# Designing a minibinder against a Pseudomonas flavin reductase family protein

The target is a flavin reductase family protein from an unclassified Pseudomonas.

Target sequence: MQPEIFKEGMRRLAASVCIITTQDLMGVRYGITATAVCSVTADPPMLLCCMNRSNGSYDSFLKSGRFAVNLLGTRDNSIATRFAGRLSADERFQDGDWGELATGAPVLLTAEACFDCETAQVIDVGTHTIFLGSIKEILLSQERSECLLYGDGQYGRFNIAKSA

Starting binder: MVTLYVVGRKRGSNEVVQYEIEIDEEELEKVLKEVAEELKDYDVRLFLREEGGTNKKAQELVEKYREIIAKQ

Modelled complex:
């Protein structure tokens, strides 16, 4: 399979935009913009995310044993680009209203939802690692914006289909 | 072979431990017992890193010892 066909196909998969975050034992915070997040099971409550092992934060995510998934709304679009750019870890967290839940992973308090996880298992597949997370705590925003989406190289938003 | 990741924080202090152990599957329960005893005063996270799939027996042992350690 040619790599460009794979990439084009994946660009057509519209996905919710998240910031995946962790904190190491020294208190340094790490975060990346990601779309490869999936609900796994409600009982026990689990999700997964996929991370390229070449990512500079990969080792910190692997070793910390915890991570949060911060589901972005349209009000947090600038944070999505910030965590996808070239800023250092320290610089990335200078914007946004960050707190912590049960595991101590950074959570974005303005996010549509935060899923605070302990790492349950990791599975290496090709260039990526699947991180299975046991969800320990969920924070839901009381004031909703529309969920932020990414597809075809562009940010968008979820529009509810009108009933017939 | 599996790799066990151990992250712990001693209860009532800022002391932390973080290490990984590469283990033959037949030795996994012995190692988990040693971790549980050595880190009995810690809040501990355990997880396995595996290649291309998952080992059901190994996962069941890790879950068993997560529960044992949580109750110590």
């Amino acid at each position: 399979m040619q790599p460009e066909i794979f990439k084009e196909g994946m660009r057509r998969l519209a996905a919710s935009v998240c910031i995946i975050t962790t904190q190491d034992l020294m208190g340094v915070r790490y975060g990346i913009t990601a779309t490869a997040v999936c609900s796994v099971t409600a009982d026990p409550p689990m999700l997964l995310c996929c991370m390229n092992r070449s990512n500079g934060s990969y080792d910190s995510f692997l070793k910390s044993g915890r991570f949060a998934v911060n589901l972005l709304g349209t009000r947090d679009n600038s944070i999505a680009t910030r965590f996808a750019g070239r800023l250092s870890a320290d610089e990335r967290f200078q914007d946004g209203d960050w707190g912590e839940l049960a595991t101590g992973a950074p959570v974005l308090l303005t996010a549509e939802a935060c899923f605070d996880c302990e790492t349950a298992q990791v599975i290496d597949v090709g260039t990526h690692t699947i991180f299975l997370g046991s969800i320990k705590e969920i924070l839901l925003s009381q004031e909703r914006s529309e969920c932020l989406l990414y597809g075809d190289g562009q940010y968008g938003r979820f529009n509810i289909a009108k009933s017939a | 072979m599996v790799t066990l990741y151990v992250v712990g924080r001693k209860r009532g202090s800022n002391e932390v431990v973080q290490y990984e152990i590469e283990i033959d599957e037949e030795e996994l329960e012995k190692v988990l017992k040693e971790v549980a005893e050595e880190l009995k005063d810690y809040d501990v996270r355990l997880f396995l890193r595996e290649e291309g799939g998952t080992n059901k027996k190994a996962q069941e042992l890790v879950e068993k010892y997560r529960e044992i350690i949580a109750k110590q």

All structures and effects on binding are computed from a model's assessment of the interface, not measured.

## The binder's third strand and the following loop and helix

Step 1 mutates binder leucine 48 to phenylalanine, glycine 52 to aspartate and glutamine 59 to glutamate. Leu48, in the third strand, and Gly52, in the loop, form backbone hydrogen bonds with target Val122 and Asp124 respectively; Gln59, in the second helix, touches target Gln121. Computed against the template (the best design so far), the outcome is negative for binding. No reliable complex emerges, perhaps partly because Asp52 repels target Asp124.

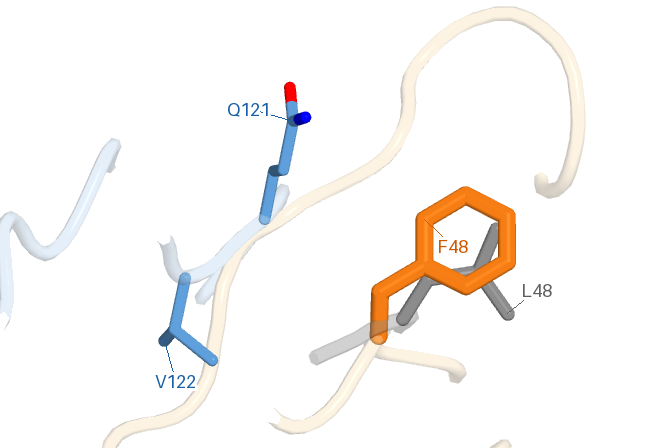
Leucine 48 to phenylalanine, overlaid on the template's pose, with the old side chain gray, the new orange, and target Gln121 and Val122 blue. Throughout, dashed lines are the polar contacts of just the one model drawn; only those that persist from model to model count as bonds in the text.

Step 2 changes arginine 45 to aspartate, glutamate 50 to lysine and glutamate 51 to arginine, all in the third strand. Arg45 forms a salt bridge with target Glu118, Glu50 hydrogen-bonds to target Gln121, and Glu51 lies near target Asp124. Swapped into the template, these mutations impair predicted binding. The binder's placement is uncertain, but Asp45 may repel target Glu118.

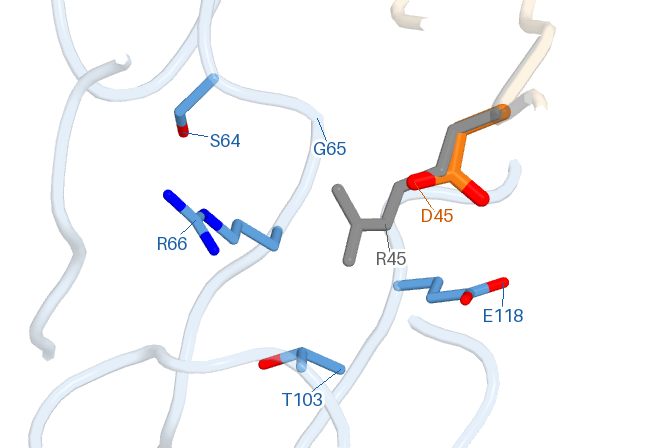
Arginine 45 to aspartate, overlaid on the template's pose near target Arg66 and Glu118.

Step 3, still from the starting design, changes threonine 54 to isoleucine, alanine 58 to leucine and glutamine 59 to phenylalanine. Loop residue Thr54 hydrogen-bonds to target Gln121, which Gln59 also touches; helical Ala58 makes no lasting contact. The predicted hold on the target: far tighter.

Ile54 now rests on target Gln121 and Ile123, and Phe59 on target Ala120, Gln121 and Leu132, while Leu58 stays off the interface. Burying this largely nonpolar patch plausibly outweighs the lost hydrogen bond, although no single mutation can be credited. All three enter the template.

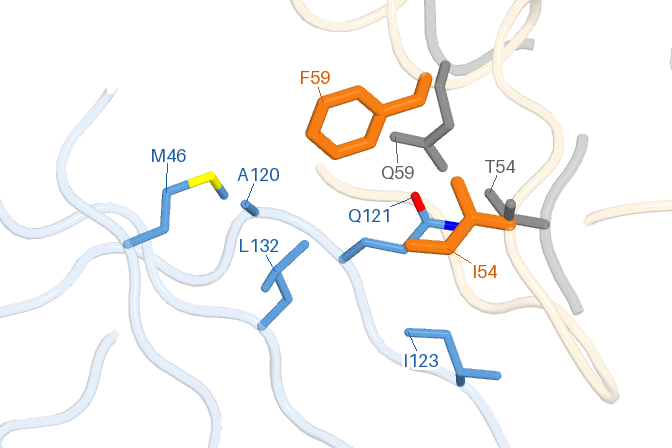
Glutamine 59 to phenylalanine and threonine 54 to isoleucine, with target Ala120, Gln121, Ile123 and Leu132.

## Across the binder's sheet and second helix

Step 4 changes tyrosine 5 to aspartate, glutamine 18 to glutamate and phenylalanine 59 to valine. First-strand Tyr5 touches target Leu62, second-strand Gln18 meets target Leu25 and Lys63, and Phe59 covers the nonpolar patch. The upshot is that predicted binding is far worse. The model finds no dependable arrangement; losing two rings and placing charges beside leucines probably weakens packing.

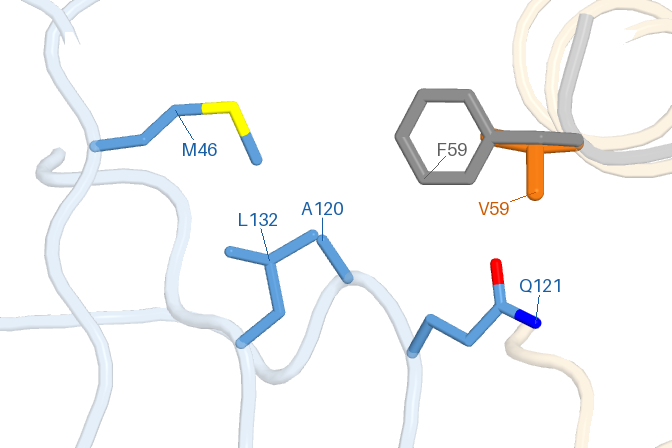
Phenylalanine 59 to valine, overlaid on the template's pose near target Ala120 and Leu132.

Step 5 changes arginine 49 to alanine and glutamate 50 to lysine. Third-strand Arg49 lies across target Leu62 and Val122, hydrogen-bonds to target Tyr58 and pairs with target Asp124; Glu50 bonds to target Gln121. The variant is expected to bind far worse. Its contacts are unresolved, but alanine could supply neither arginine's reach nor its charge.

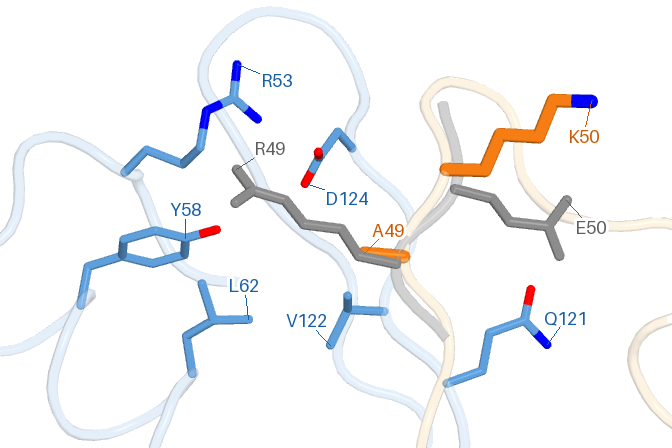
Arginine 49 to alanine and glutamate 50 to lysine, with target Tyr58, Gln121 and Asp124.

Step 6 changes valine 7 to isoleucine, leucine 48 to phenylalanine and phenylalanine 59 to isoleucine. First-strand Val7 grazes the target around Leu25 and Ser64, Leu48 pairs with target Val122, and Phe59 reaches target Leu132. Against the template, the computed outcome is strongly negative. No clear binding mode appears; a branched isoleucine may cover less of the patch than Phe59 does.

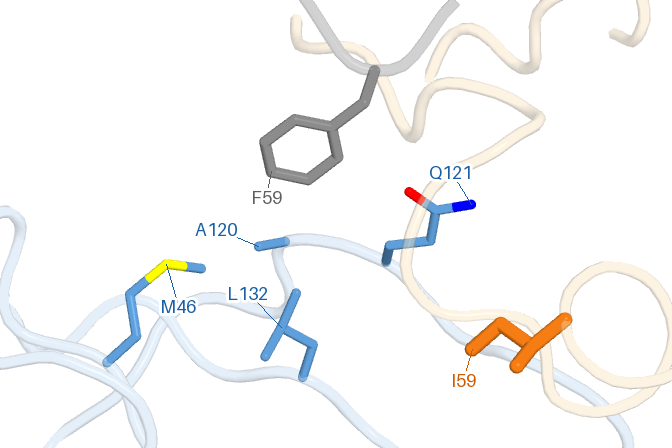
Phenylalanine 59 to isoleucine, overlaid on the template's pose near target Gln121 and Leu132.

Step 7 changes valine 17 to leucine, glutamate 50 to tyrosine and glutamate 51 to isoleucine. Second-strand Val17 brushes target Leu25, while the glutamates meet target Gln121 and Asp124. Placed in the template, the mutations severely impair modelled binding. Placement is unreliable, and any relief of repulsion from target Asp124 seems outweighed.

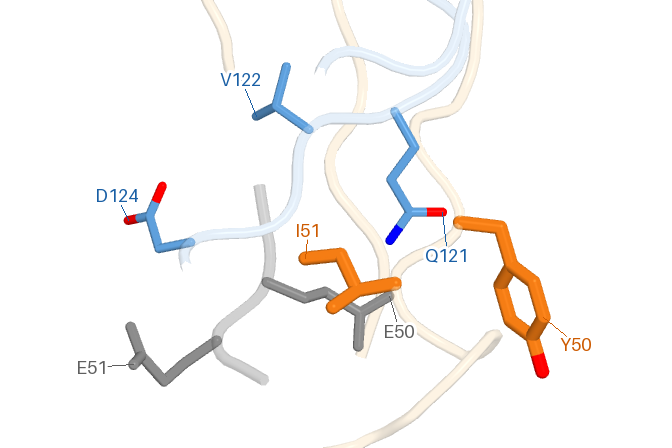
Glutamate 50 to tyrosine and glutamate 51 to isoleucine, overlaid on the template's pose near target Gln121 and Asp124.

Step 8 changes glutamine 18 to serine, isoleucine 54 to tyrosine and phenylalanine 59 to glutamine. Gln18 touches target Leu25 and Lys63; the other two flank target Gln121. The expected hold: far looser. The complex is poorly defined, possibly because more polar side chains suit target Ile123 and Leu132 less well.

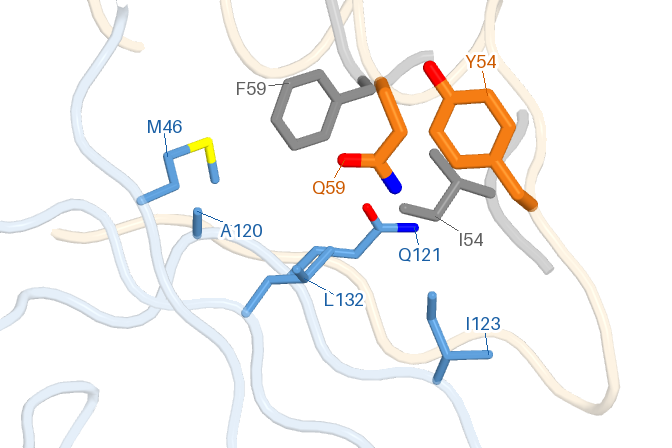
Phenylalanine 59 to glutamine and isoleucine 54 to tyrosine, with target Gln121, Ile123 and Leu132.

## The paired strands

Step 9 changes leucine 48 to methionine and glutamate 50 to aspartate. Both bond to the backbone of the target strand carrying Val122. Here predicted binding is far worse, with no trustworthy geometry. Aspartate favors strands less than glutamate and may fall short of target Gln121, though methionine could also contribute.

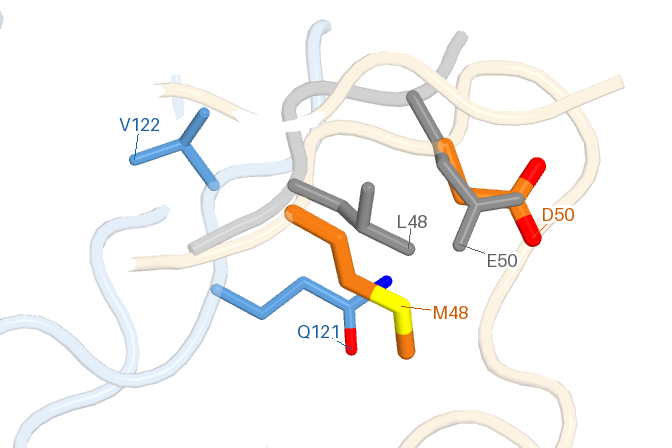
Glutamate 50 to aspartate and leucine 48 to methionine, with target Gln121 and Val122.

Step 10 changes glutamine 18 to arginine, arginine 49 to glutamine and glutamate 51 to aspartate. Gln18 adjoins target Lys63, and the others contact target Asp124. The variant is predicted to bind far worse.

Gln49 hydrogen-bonds to target Tyr58 and Asp124 but forms no salt bridge, and Arg18 brings a like charge beside target Lys63. Asp51 only skims target Asp124, and Phe59 loses target Leu132. Poorer charge matching and packing are the likely causes.

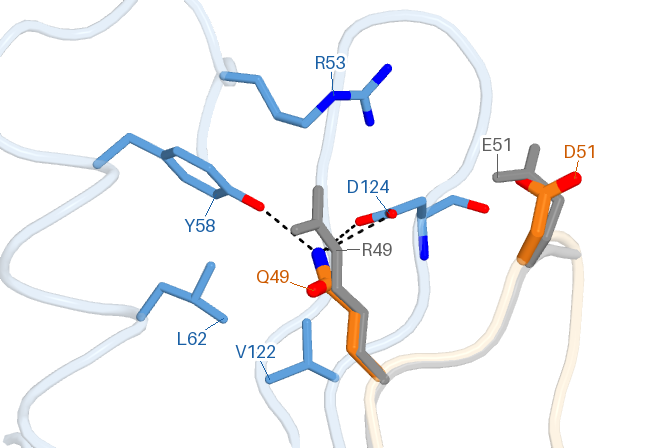
Arginine 49 to glutamine and glutamate 51 to aspartate, with target Tyr58 and Asp124.

## Around target Leu62, Gly65 and Glu118

Step 11 changes glutamine 18 to tyrosine, phenylalanine 47 to tyrosine and glutamate 50 to aspartate. Third-strand Phe47 nestles among target Leu62, Gly65, Thr119, Ala120 and Val122; Gln18 meets target Leu25, and Glu50 target Gln121. Computed against the template, the result is strongly negative. No convincing complex forms. Burying a hydroxyl at 47 may be costly, but Asp50, shared with step 9, is also suspect.

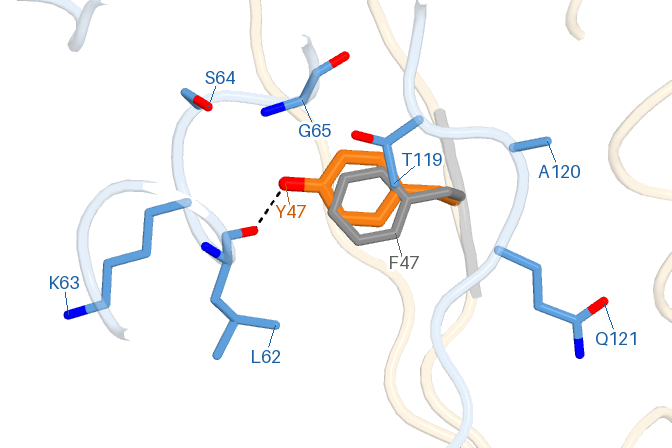
Phenylalanine 47 to tyrosine, with target Leu62, Gly65 and Thr119.

Step 12 changes arginine 45 to leucine, phenylalanine 47 to leucine and phenylalanine 59 to tryptophan. These touch target Glu118, Leu62 and Leu132 respectively. Swapped into the template, the mutations greatly reduce predicted binding. Contacts are uncertain, but the phenylalanine sites may need a particular shape as well as hydrophobicity.

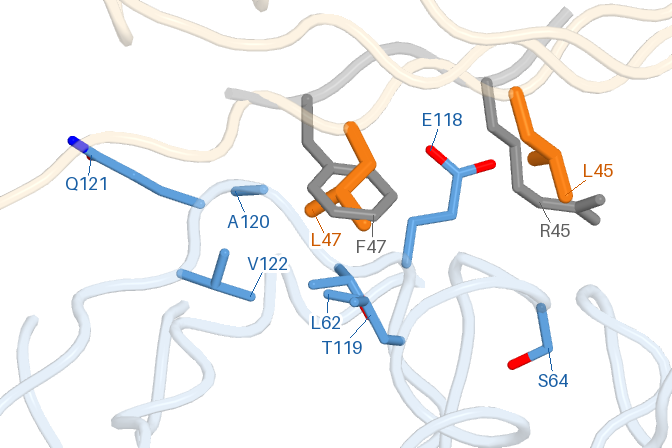
Phenylalanine 47 to leucine and arginine 45 to leucine, with target Leu62, Glu118 and Val122.

Step 13 changes tyrosine 5 to phenylalanine, arginine 45 to tyrosine and glutamate 51 to leucine. These contact target Leu62, Glu118 and Asp124 respectively. The modelled hold: much looser. Without a reliable structure, contacts cannot explain the loss.

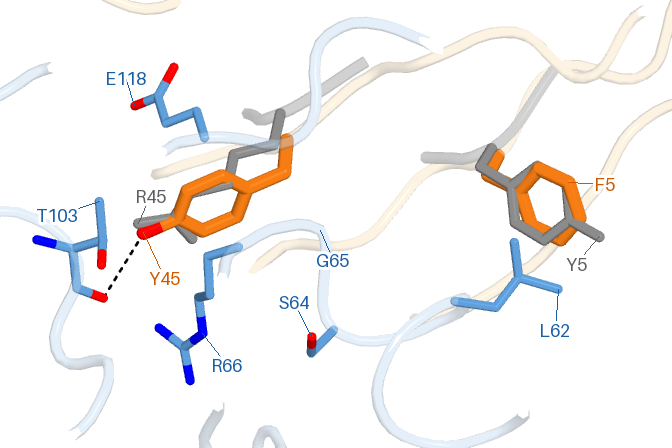
Arginine 45 to tyrosine and tyrosine 5 to phenylalanine, with target Leu62 and Glu118.

Step 14 changes arginine 45 to histidine, phenylalanine 47 to glutamine and glutamate 50 to leucine. All three line the target strand running from Glu118 to Asp124. The upshot is far worse predicted binding. The binder has no settled position, plausibly because both the ring's packing and Glu50's side-chain hydrogen bond are gone.

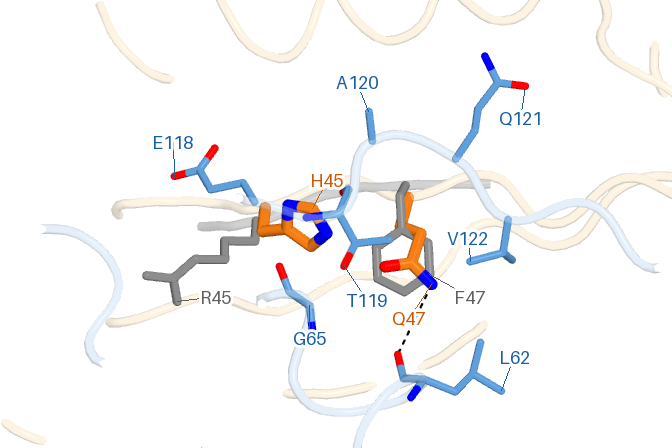
Phenylalanine 47 to glutamine and arginine 45 to histidine, with target Leu62, Glu118 and Val122.

Step 15 changes arginine 45 to lysine, phenylalanine 47 to lysine and phenylalanine 59 to leucine. Arg45 pairs with target Glu118, and both rings touch target Ala120. The variant is expected to bind far worse. Its geometry is doubtful, but Lys47 would probably bury a charge in mostly nonpolar surroundings.

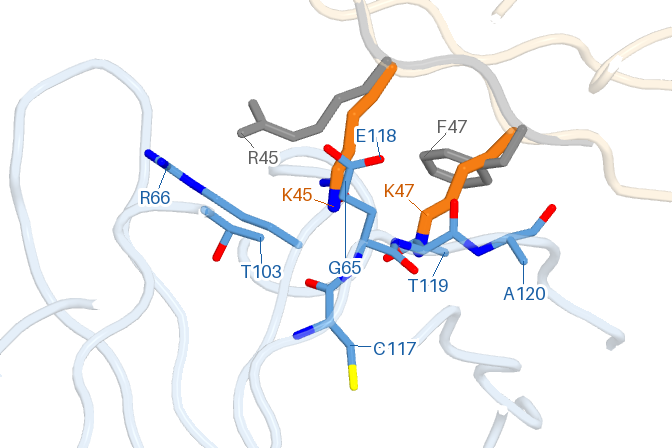
Phenylalanine 47 to lysine and arginine 45 to lysine, overlaid on the template's pose near target Glu118 and Ala120.

Step 16 changes tyrosine 19 to leucine and arginine 45 to asparagine. Second-strand Tyr19 has no consistent target contact. Besides its salt bridge, Arg45 bonds to the backbone of target Thr103 and sits near positively charged target Arg66. Computed against the template, the outcome is positive for binding.

Asn45 hydrogen-bonds to the backbones of target Gly65 and Thr119 and still touches target Glu118. Val7 settles against target Leu25 and Ser64, and Leu48's backbone gains a bond to target Gln121. The new bonds and reduced repulsion may repay the lost salt bridge, although Leu19, still off the interface, could help indirectly. Both mutations enter the template.

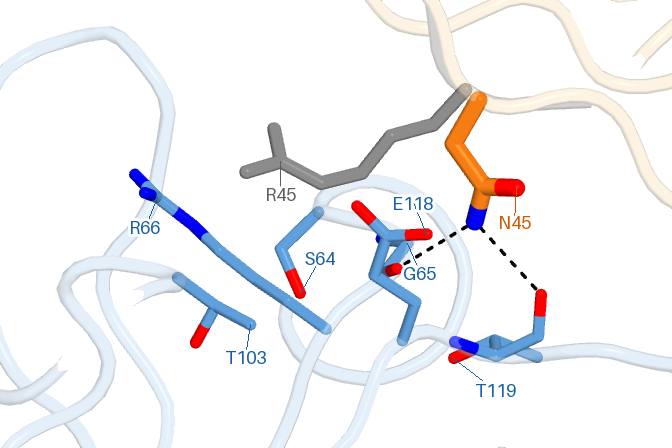
Arginine 45 to asparagine, with target Gly65, Arg66, Glu118 and Thr119.

Step 17 changes phenylalanine 47 to arginine and glycine 53 to valine. Phe47 lies against target Leu62 and Val122, while loop residue Gly53 grazes target Ile123. Introduced into the template, the pair sharply impairs predicted binding. No firm placement results; arginine may suit the nonpolar site poorly, and valine may strain the loop.

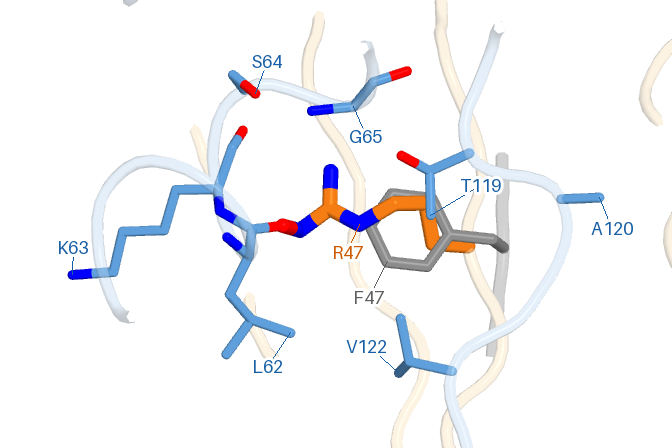
Phenylalanine 47 to arginine, with target Leu62, Ala120 and Val122.

## The whole interface

The best design comes from step 16. It carries Leu19, Asn45, Ile54, Leu58 and Phe59, has a confidently modelled interface, and is predicted to bind far better than the starting binder.

Final binder: MVTLYVVGRKRGSNEVVQLEIEIDEEELEKVLKEVAEELKDYDVNLFLREEGGINKKLFELVEKYREIIAKQ

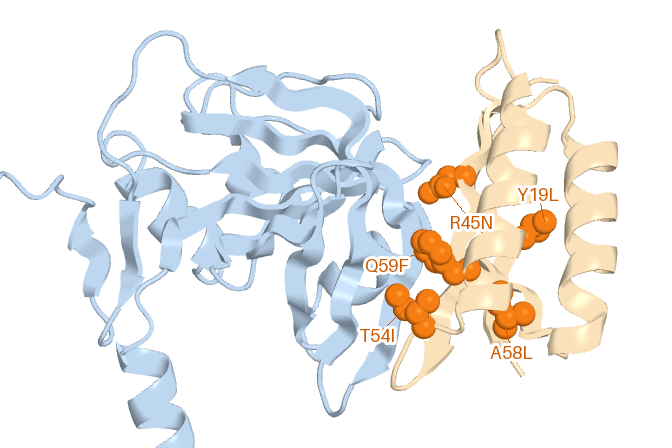
The final complex, with the target pale blue, the binder pale orange and side chains that differ from the start as orange spheres.

The predictions favor a binder that pairs its backbone, at Leu48, Glu50 and Gly52, with target Val122 and Asp124. Along that strand they favor phenylalanine at 47 against target Leu62, arginine at 49 reaching target Tyr58 and Asp124, and glutamate at 50 bonding to target Gln121. A short, neutral hydrogen-bonding side chain, asparagine, appears to suit position 45. Nonpolar Ile54 and Phe59 cover target Ile123 and Leu132, while binder Tyr5, Val7, Val16 and Gln18 add packing around target Leu25 and Leu62.

The predictions disfavor designs with polar or charged residues at 47, or with replacements for Arg49, Glu50 or Phe59, even conservative ones at the latter two. Because every step combines mutations, these preferences are inferred from groups of changes.